Reading the Interface of a Minibinder for a MarR Family Regulator

The target is a DNA-binding MarR family transcriptional regulator from Actinomycetota.

Target sequence: MGTSGLSELSEHQAAVWARYQRMRVLLAGRLGRELAARTGLSEADFEILTALAESPDGDGVRALTLRCGLEWEKSRLSHQLRRMEQRGLVVRCECAEDNRGAVVRITEHGRELAAEAKRCHDEAVRRYVADALTAEQLDALGEIADAVLRRLPR

Starting binder sequence: MSKLERQEEKFESIKADFEILEKFGARDPSHELESIAFRAVDLLDEIAGGSLDREKIFDKLDEMSDDEKFDFPGELVEELARELEKLAQ

Backbone model:
């Protein structure tokens, strides 16, 4: 009865984890495909547009603030914003007051697509997750998520 | 932590994330595969001393089919493994 066996997943734990990972990956793919089909947006586009739309600041959001809030690499955010600007979803402006880098603003076109994307996302979550579960199972899912999140570093 | 140790840590994280998607994915793409490719290219560029034309690589990735998007990150992971192995020698 060595302790090394306690550091590995049991067969049951591994099987449950594999089912969760399969669900997570396949669900994310389905949601992303439906979002793209309806709006042309990636999930990455949607995350950025959501963050911008939720900002109380009509002057936009600094790129550094977006990066930190999303916890993305600088290069990933920079490239994503360039792609989105080319598609007319956002604009980047130099902040004249402090010269510390770009401020990102959502365009009217970006707002329209973000709103449609939110509807698409909510409909898909309802169809594939909420409607597939009983009320008790949905509550349990939330409790399971909370339990795991409490163990994660801030 | 040494520069090489940080690079190896980044590689192991990239590899682990890719292996989950490879094992369980339906080859239906995701910004997750794209994220892996970005992280891999950034690390390759770091190893290469900043000499890669990253934006050209990223633009190419934007144009890939779903099958190509699924395969390309694995190719990058293999290239990273080779490059880090050279640095460790």
């Amino acid at each position: 009865m060595g302790t090394s066996g306690l550091s590995e997943l049991s067969e049951h734990q591994a099987a449950v984890w594999a089912r969760y990972q399969r669900m997570r990956v396949l669900l994310a793919g389905r949601l992303g495909r439906e979002l793209a089909a309806r709006t042309g947006l990636s999930e990455a586009d949607f995350e950025i547009l959501t963050a911008l739309a939720e900002s109380p600041d009509g002057d936009g959001v600094r790129a550094l603030t977006l990066r930190c809030g999303l916890e993305w690499e600088k290069s990933r955010l920079s490239h994503q914003l360039r792609r989105m600007e080319q598609r007319g979803l956002v604009v980047r402006c130099e902040c004249a007051e402090d010269n510390r880098g770009a401020v990102v603003r959502i365009t009217e076109h970006g707002r329209e697509l973000a709103a449609e994307a939110k509807r698409c996302h909510d409909e898909a979550v309802r169809r594939y997750v909420a409607d597939a579960l009983t009320a008790e199972q949905l509550d349990a899912l939330g409790e399971i998520a909370d339990a795991v999140l409490r163990r994660l570093p801030r | 932590m040494s520069k090489l140790e940080r690079q190896e840590e980044k590689f192991e994280s990239i590899k682990a994330d890719f292996e989950i998607l490879e094992k369980f994915g339906a080859r239906d793409p995701s910004h997750e595969l794209e994220s892996i490719a970005f992280r891999a290219v950034d690390l390759l560029d770091e190893i290469a001393g900043g000499s890669l034309d990253r934006e050209k690589i990223f633009d190419k990735l934007d144009e890939m089919s779903d099958d190509e998007k699924f395969d390309f990150p694995g190719e990058l992971v293999e290239e990273l493994a080779r490059e880090l192995e050279k640095l460790a020698q």

Nothing here is measured in a lab: the structures and the outcomes are all computed predictions.

Step 1 is the swap F38H. The binder's F38, on helix 2, rests against the target's R76 and H79. Is there any binding benefit from histidine here?

Prediction: None, it is a liability. The variant has no reliable placement on the target. Histidine is smaller and more polar than phenylalanine, so it probably covers this patch less well. The starting binder remains the best design so far.

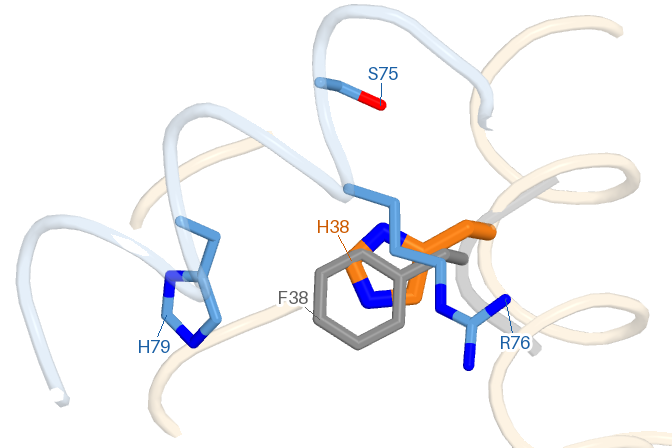
F38H near the target's S75, R76 and H79, with the old side chain in gray, the new one in orange and target residues in blue. Only one of the repeated predictions is pictured each time, with dashes for its possible hydrogen bonds; the description keeps to bonds found in a majority of the models.

Step 2 combines R54F, F58L and D59F on the binder's helix 3. R54 grazes the target's S75, F58 lies against its H79, and D59 forms a salt bridge with its R82. Is this set favourable or unfavourable for binding?

Prediction: Strongly unfavourable, and the set is dropped. No convincing complex forms. Losing an aromatic ring or a charge pair could each hurt, but the blame cannot be divided among simultaneous swaps.

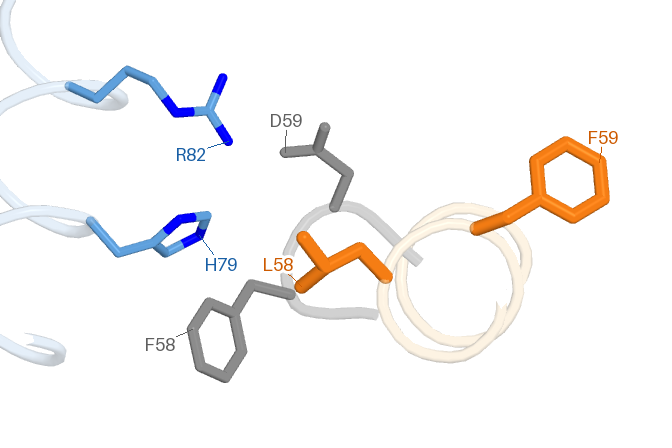
F58L and D59F near the target's H79 and R82, with the variant laid onto the earlier design's pose.

Step 3 is E55K. The binder's E55, on helix 3, hydrogen bonds to the target's H79 and pairs with its R82. Does lysine make the binder stickier?

Prediction: No, far less sticky, so E55 stays. The variant's position on the target is uncertain. Reversing the charge probably turns attraction to R82 into repulsion.

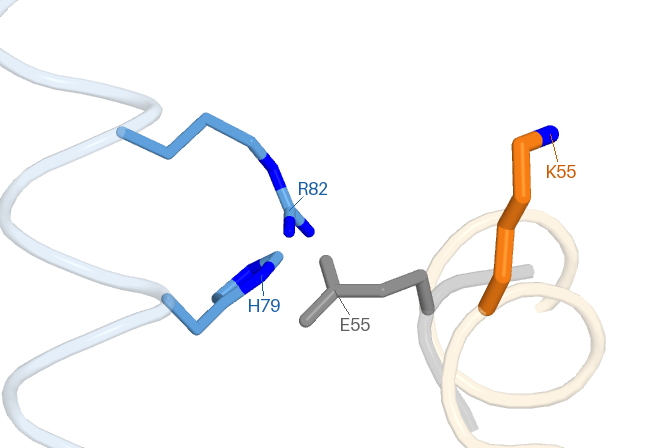
E55K beside the target's H79 and R82.

Step 4 combines L21A, D28N and F38V. The binder's L21, on helix 1, touches the target's V25, its loop residue D28 pairs with the target's R33, and F38 covers R76 and H79. Suppose a colleague thinks this variant binds more poorly than the best design so far. Is that true?

Prediction: Yes, far more poorly, and it is set aside. It finds no dependable pose. Shrinking hydrophobic side chains and removing a charge may weaken several parts of the interface at once, though no swap is isolated.

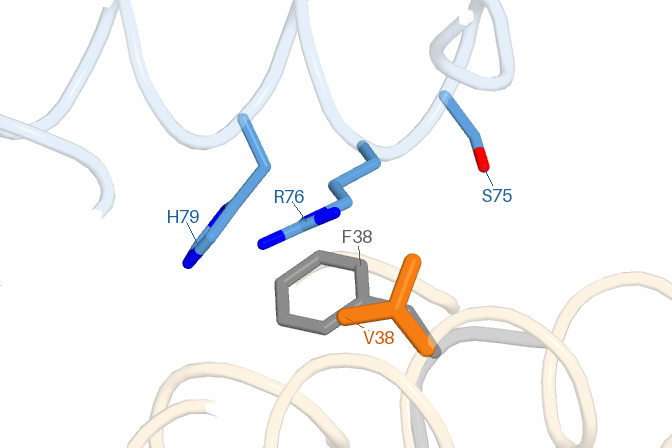
F38V near the target's S75, R76 and H79, with the variant laid onto the earlier design's pose.

Step 5 is D62L. The binder's D62, on helix 3, hydrogen bonds to the target's H79 and lies against its R83 in a salt bridge. Does binding gain anything from leucine?

Prediction: No, it suffers greatly, so D62 stays. No trustworthy arrangement emerges. Leucine is similar in shape to aspartate but offers neither a hydrogen bond nor a charge, which suggests that this site needs the polar chemistry.

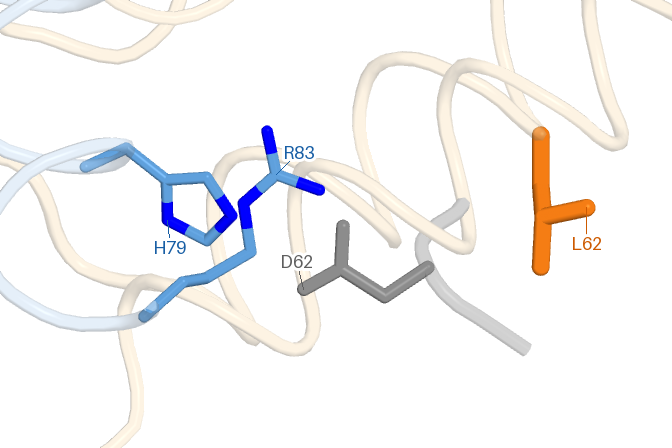
D62L beside the target's H79 and R83, with the variant laid onto the earlier design's pose.

Step 6 is H31N. The binder's H31, on helix 2, sits against the target's E43 and A44 and hydrogen bonds to its R76. Is asparagine favourable or unfavourable?

Prediction: Favourable, and this becomes the best design so far. N31 still touches E43 and hydrogen bonds to R76. It adds hydrogen bonds to E47 and the backbone of A44, along with backbone-mediated ones to E43 and R76. A compact amide that both donates and accepts hydrogen bonds seems well suited to this mix of acidic and basic neighbours.

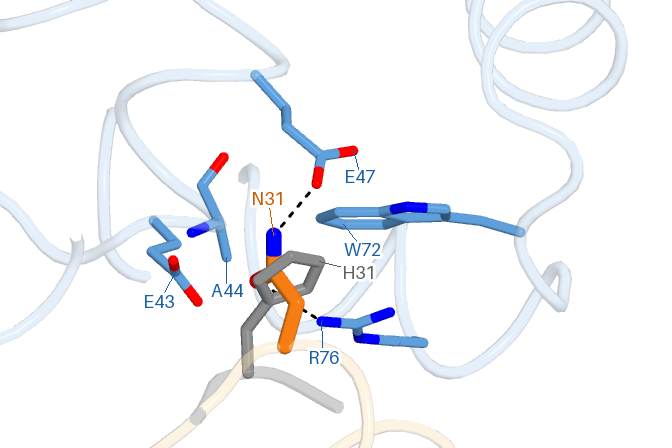
H31N among the target's E43, A44, E47, W72 and R76.

Step 7 is S35H. In the design carrying N31, the binder's S35, on helix 2, hydrogen bonds to the target's E73. Does histidine make the binder stickier?

Prediction: No, about equally sticky, and the swap is not kept. H35 leans on R76, but the bond to E73 goes, as does the one from N31 to the target's A44. The gain and the losses may simply cancel.

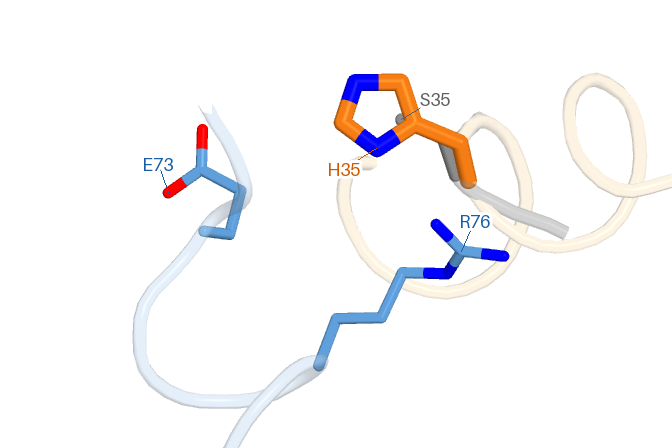
S35H near the target's E73 and R76.

Step 8 is R54Y. The binder's R54 only brushes the target's S75. Would a colleague be right to expect poorer binding with tyrosine?

Prediction: No, binding is comparable, and R54 stays. Y54 settles against S75, while the binder's R39 loses its salt bridge to the target's E73 and E55 loses its hydrogen bond to H79. The extra packing apparently brings no net gain.

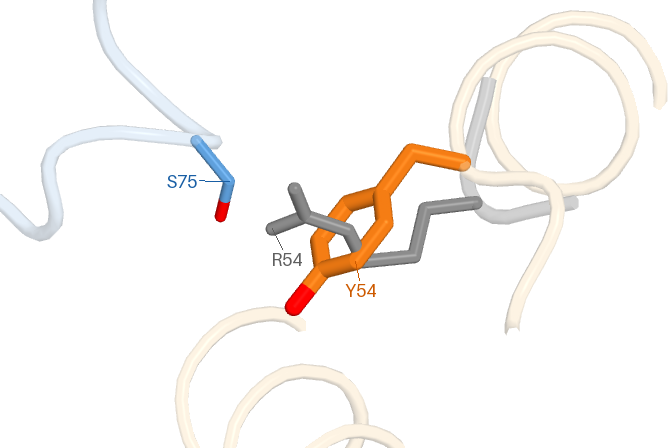
R54Y beside the target's S75.

Step 9 is I20L. The binder's I20, on helix 1, makes only glancing contact with the target's Q21, R24 and V25. Is there any binding benefit from leucine?

Prediction: Yes, a benefit, and L20 joins N31 in the best design so far. L20 packs against Q21. Elsewhere the binder's A26 meets the target's V25, and its N31 and E34 meet R76. Leucine branches farther from the backbone than isoleucine, which may let the whole binder sit more snugly.

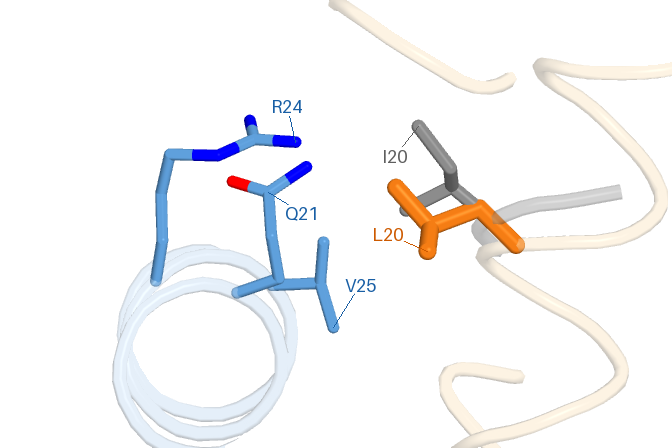
I20L near the target's Q21, R24 and V25.

Step 10 tries S35H with L20 now in place. The binder's S35 still hydrogen bonds to the target's E73. Is the swap favourable or unfavourable in this setting?

Prediction: Unfavourable, so it is not kept. H35 touches the target's W72 and R76 and hydrogen bonds to E73 and R76. However, the binder's N31 and E34 no longer pack against R76, and its R39 loses the salt bridge to E73. The larger ring may make its contacts at its neighbours' expense.

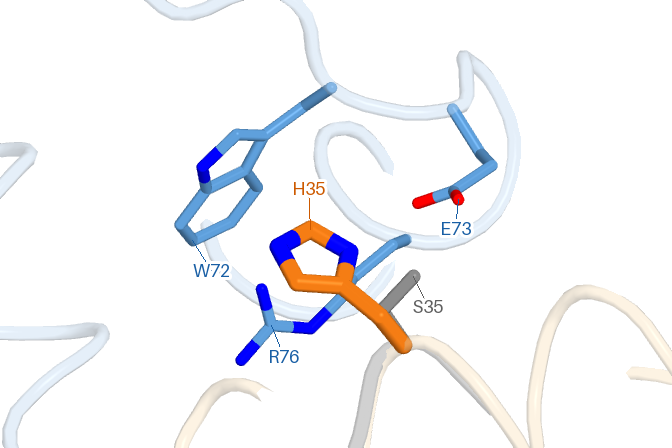
S35H among the target's W72, E73 and R76.

Step 11 is F58H. The binder's F58 now lies across the target's S75 and H79. Does histidine here make the binder stickier?

Prediction: No, far less sticky, and F58 stays. The variant cannot be placed with confidence. As at position 38, a flat ring alone seems insufficient, and the hydrophobic face of phenylalanine is probably what counts.

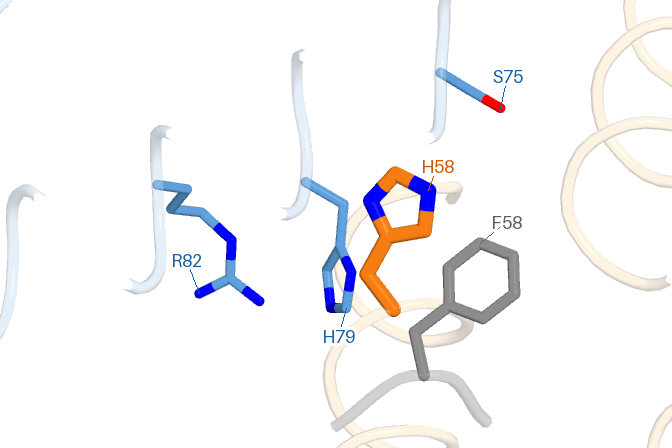
F58H near the target's S75, H79 and R82.

Step 12 combines P29A, S35H and P73A. The binder's P29, in the loop before helix 2, and P73, on helix 4, make no lasting contact with the target, while S35 hydrogen bonds to the target's E73. Does this variant bind more poorly, as a colleague might suppose?

Prediction: No, it binds far more strongly, and all three swaps enter the best design so far. H35 lies against the target's W72, E73 and R76 and hydrogen bonds to E73 and R76. The binder's A29 skims the target's V25 and G29, and its A73 stays clear. N31 gives up its packing against R76 and its backbone-mediated bonds with E43 and A44.

These contacts do not explain so large a gain, since H35 makes similar ones in step 10. Replacing the prolines may let the backbone adjust to the histidine, but no single swap can take the credit.

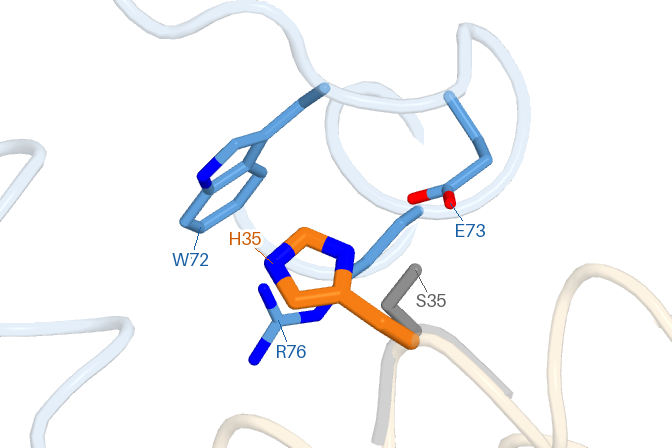
S35H beside the target's W72, E73 and R76.

Step 13 is E32T. The binder's E32, on helix 2, forms a salt bridge with the target's R24. Is there any binding benefit from threonine?

Prediction: None, it is a serious liability, and E32 stays. T32 has no persistent contact with the target. The binder's L20 gains contact with the target's V25 while its A26 loses it. Threonine is short and uncharged, so the missing bridge is the likely cause.

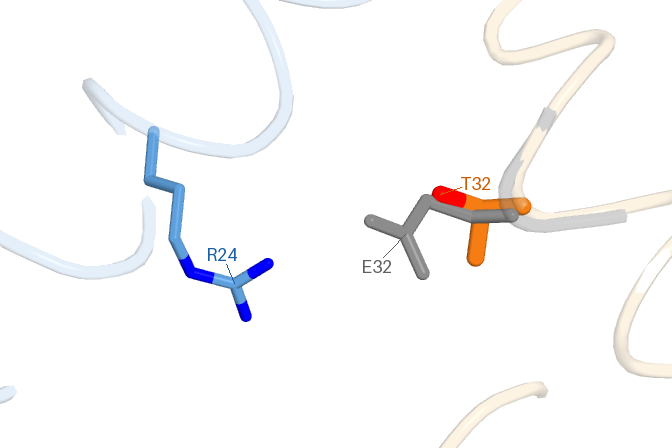
E32T near the target's R24.

Step 14 is D62E. The binder's D62 now packs against the target's H79 and R83, hydrogen bonding to the first and pairing with the second. Is a longer acid favourable or unfavourable?

Prediction: Unfavourable, so D62 stays. E62 keeps the packing and salt bridge with R83 but loses H79. Together with step 5, this suggests that the position needs both a negative charge and the shorter reach of aspartate.

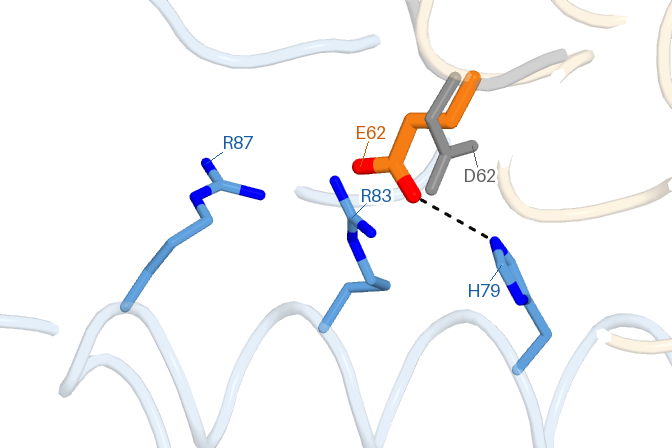
D62E near the target's H79, R83 and R87.

Step 15 combines F24W, D28Q and D42T. The binder's F24, on helix 1, nestles among the target's A18, Q21, R22 and V25. D28 touches the target's G29 and pairs with its R33, and D42, on helix 2, hydrogen bonds to its S75. Do these swaps make the binder stickier?

Prediction: No, far less sticky, and none is kept. W24 loses A18, Q28 touches R33 without a salt bridge, and T42 only grazes S75. The binder's N31 and E32 gain contacts, but L20, A26 and H35 lose theirs with the target's Q21, V25 and W72, respectively. A bulkier ring and the missing acids could all contribute.

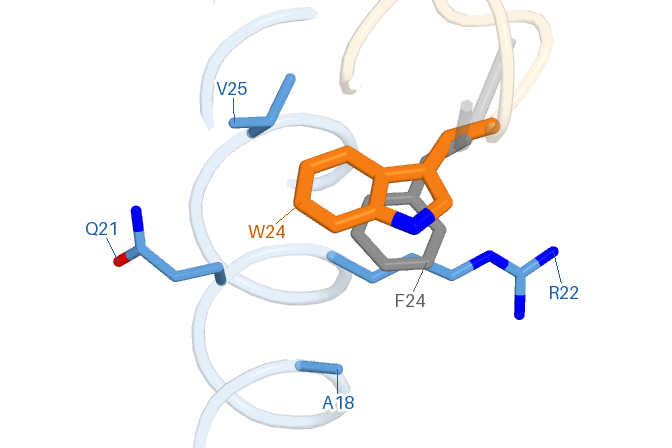
F24W among the target's A18, Q21, R22 and V25.

Step 16 tries E55K on the current design. The binder's E55 rests against the target's H79, hydrogen bonds to it and pairs with R82. Is a colleague right to expect poorer binding this time?

Prediction: Yes, far poorer, and E55 stays. K55 loses H79 and lies against R82, placing positive charges side by side. This supports the repulsion proposed in step 3.

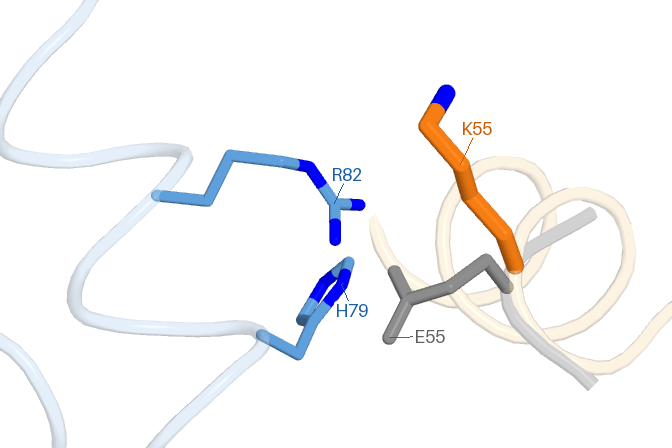
E55K next to the target's H79 and R82.

Step 17 combines L20W, H35R and R54Y. The binder's L20 touches the target's Q21, H35 engages its W72, E73 and R76, and R54 brushes its S75. Does binding benefit?

Prediction: No, the set is a major liability and is dropped. No credible pose is found. R54Y alone looks neutral in an earlier design, so suspicion falls on tryptophan crowding the target's Q21 or arginine repelling its R76, though neither is tested separately.

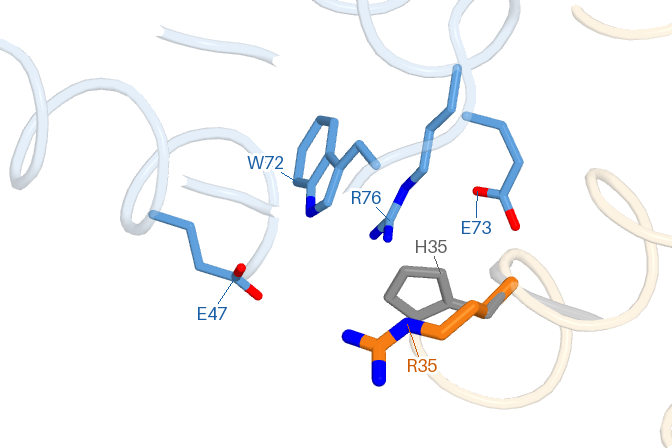
H35R near the target's E47, W72, E73 and R76.

The best design overall comes from step 12 and carries I20L, P29A, H31N, S35H and P73A. It has a confidently modelled interface and is predicted to bind far better than the starting binder.

Final binder sequence: MSKLERQEEKFESIKADFELLEKFGARDASNELEHIAFRAVDLLDEIAGGSLDREKIFDKLDEMSDDEKFDFAGELVEELARELEKLAQ

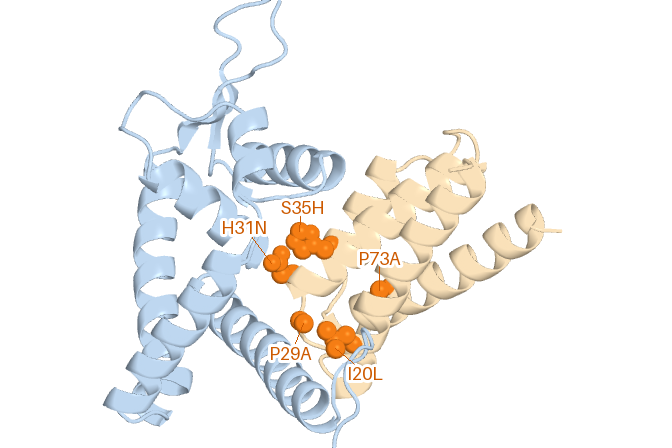
The whole final complex, with the target in pale blue, the binder in pale orange and the side chains that differ from the start as orange spheres.

The predictions favour a binder that meets this target's arginines with acids: E32 for the target's R24, E55 for its R82 and H79, and the short D62 for its R83 and H79. The binder's D28 and D59 also pair with arginines, and D42 bonds to the target's S75, but these are changed only in combinations.

They also favour phenylalanine at binder positions 38 and 58, over the target's S75 and H79. On helix 1, leucine suits position 20 beside the target's Q21, while L21 and F24 cover the patch around V25. Asparagine suits binder position 31, between the target's E47 and R76. Histidine at 35 is favoured only in the design that also has alanines at 29 and 73.

The changes to avoid, by these predictions, are removing or reversing the key acids' charges, lengthening D62, and trading F38 or F58 for histidine. A larger side chain that gains contacts while its neighbours lose theirs is not expected to help.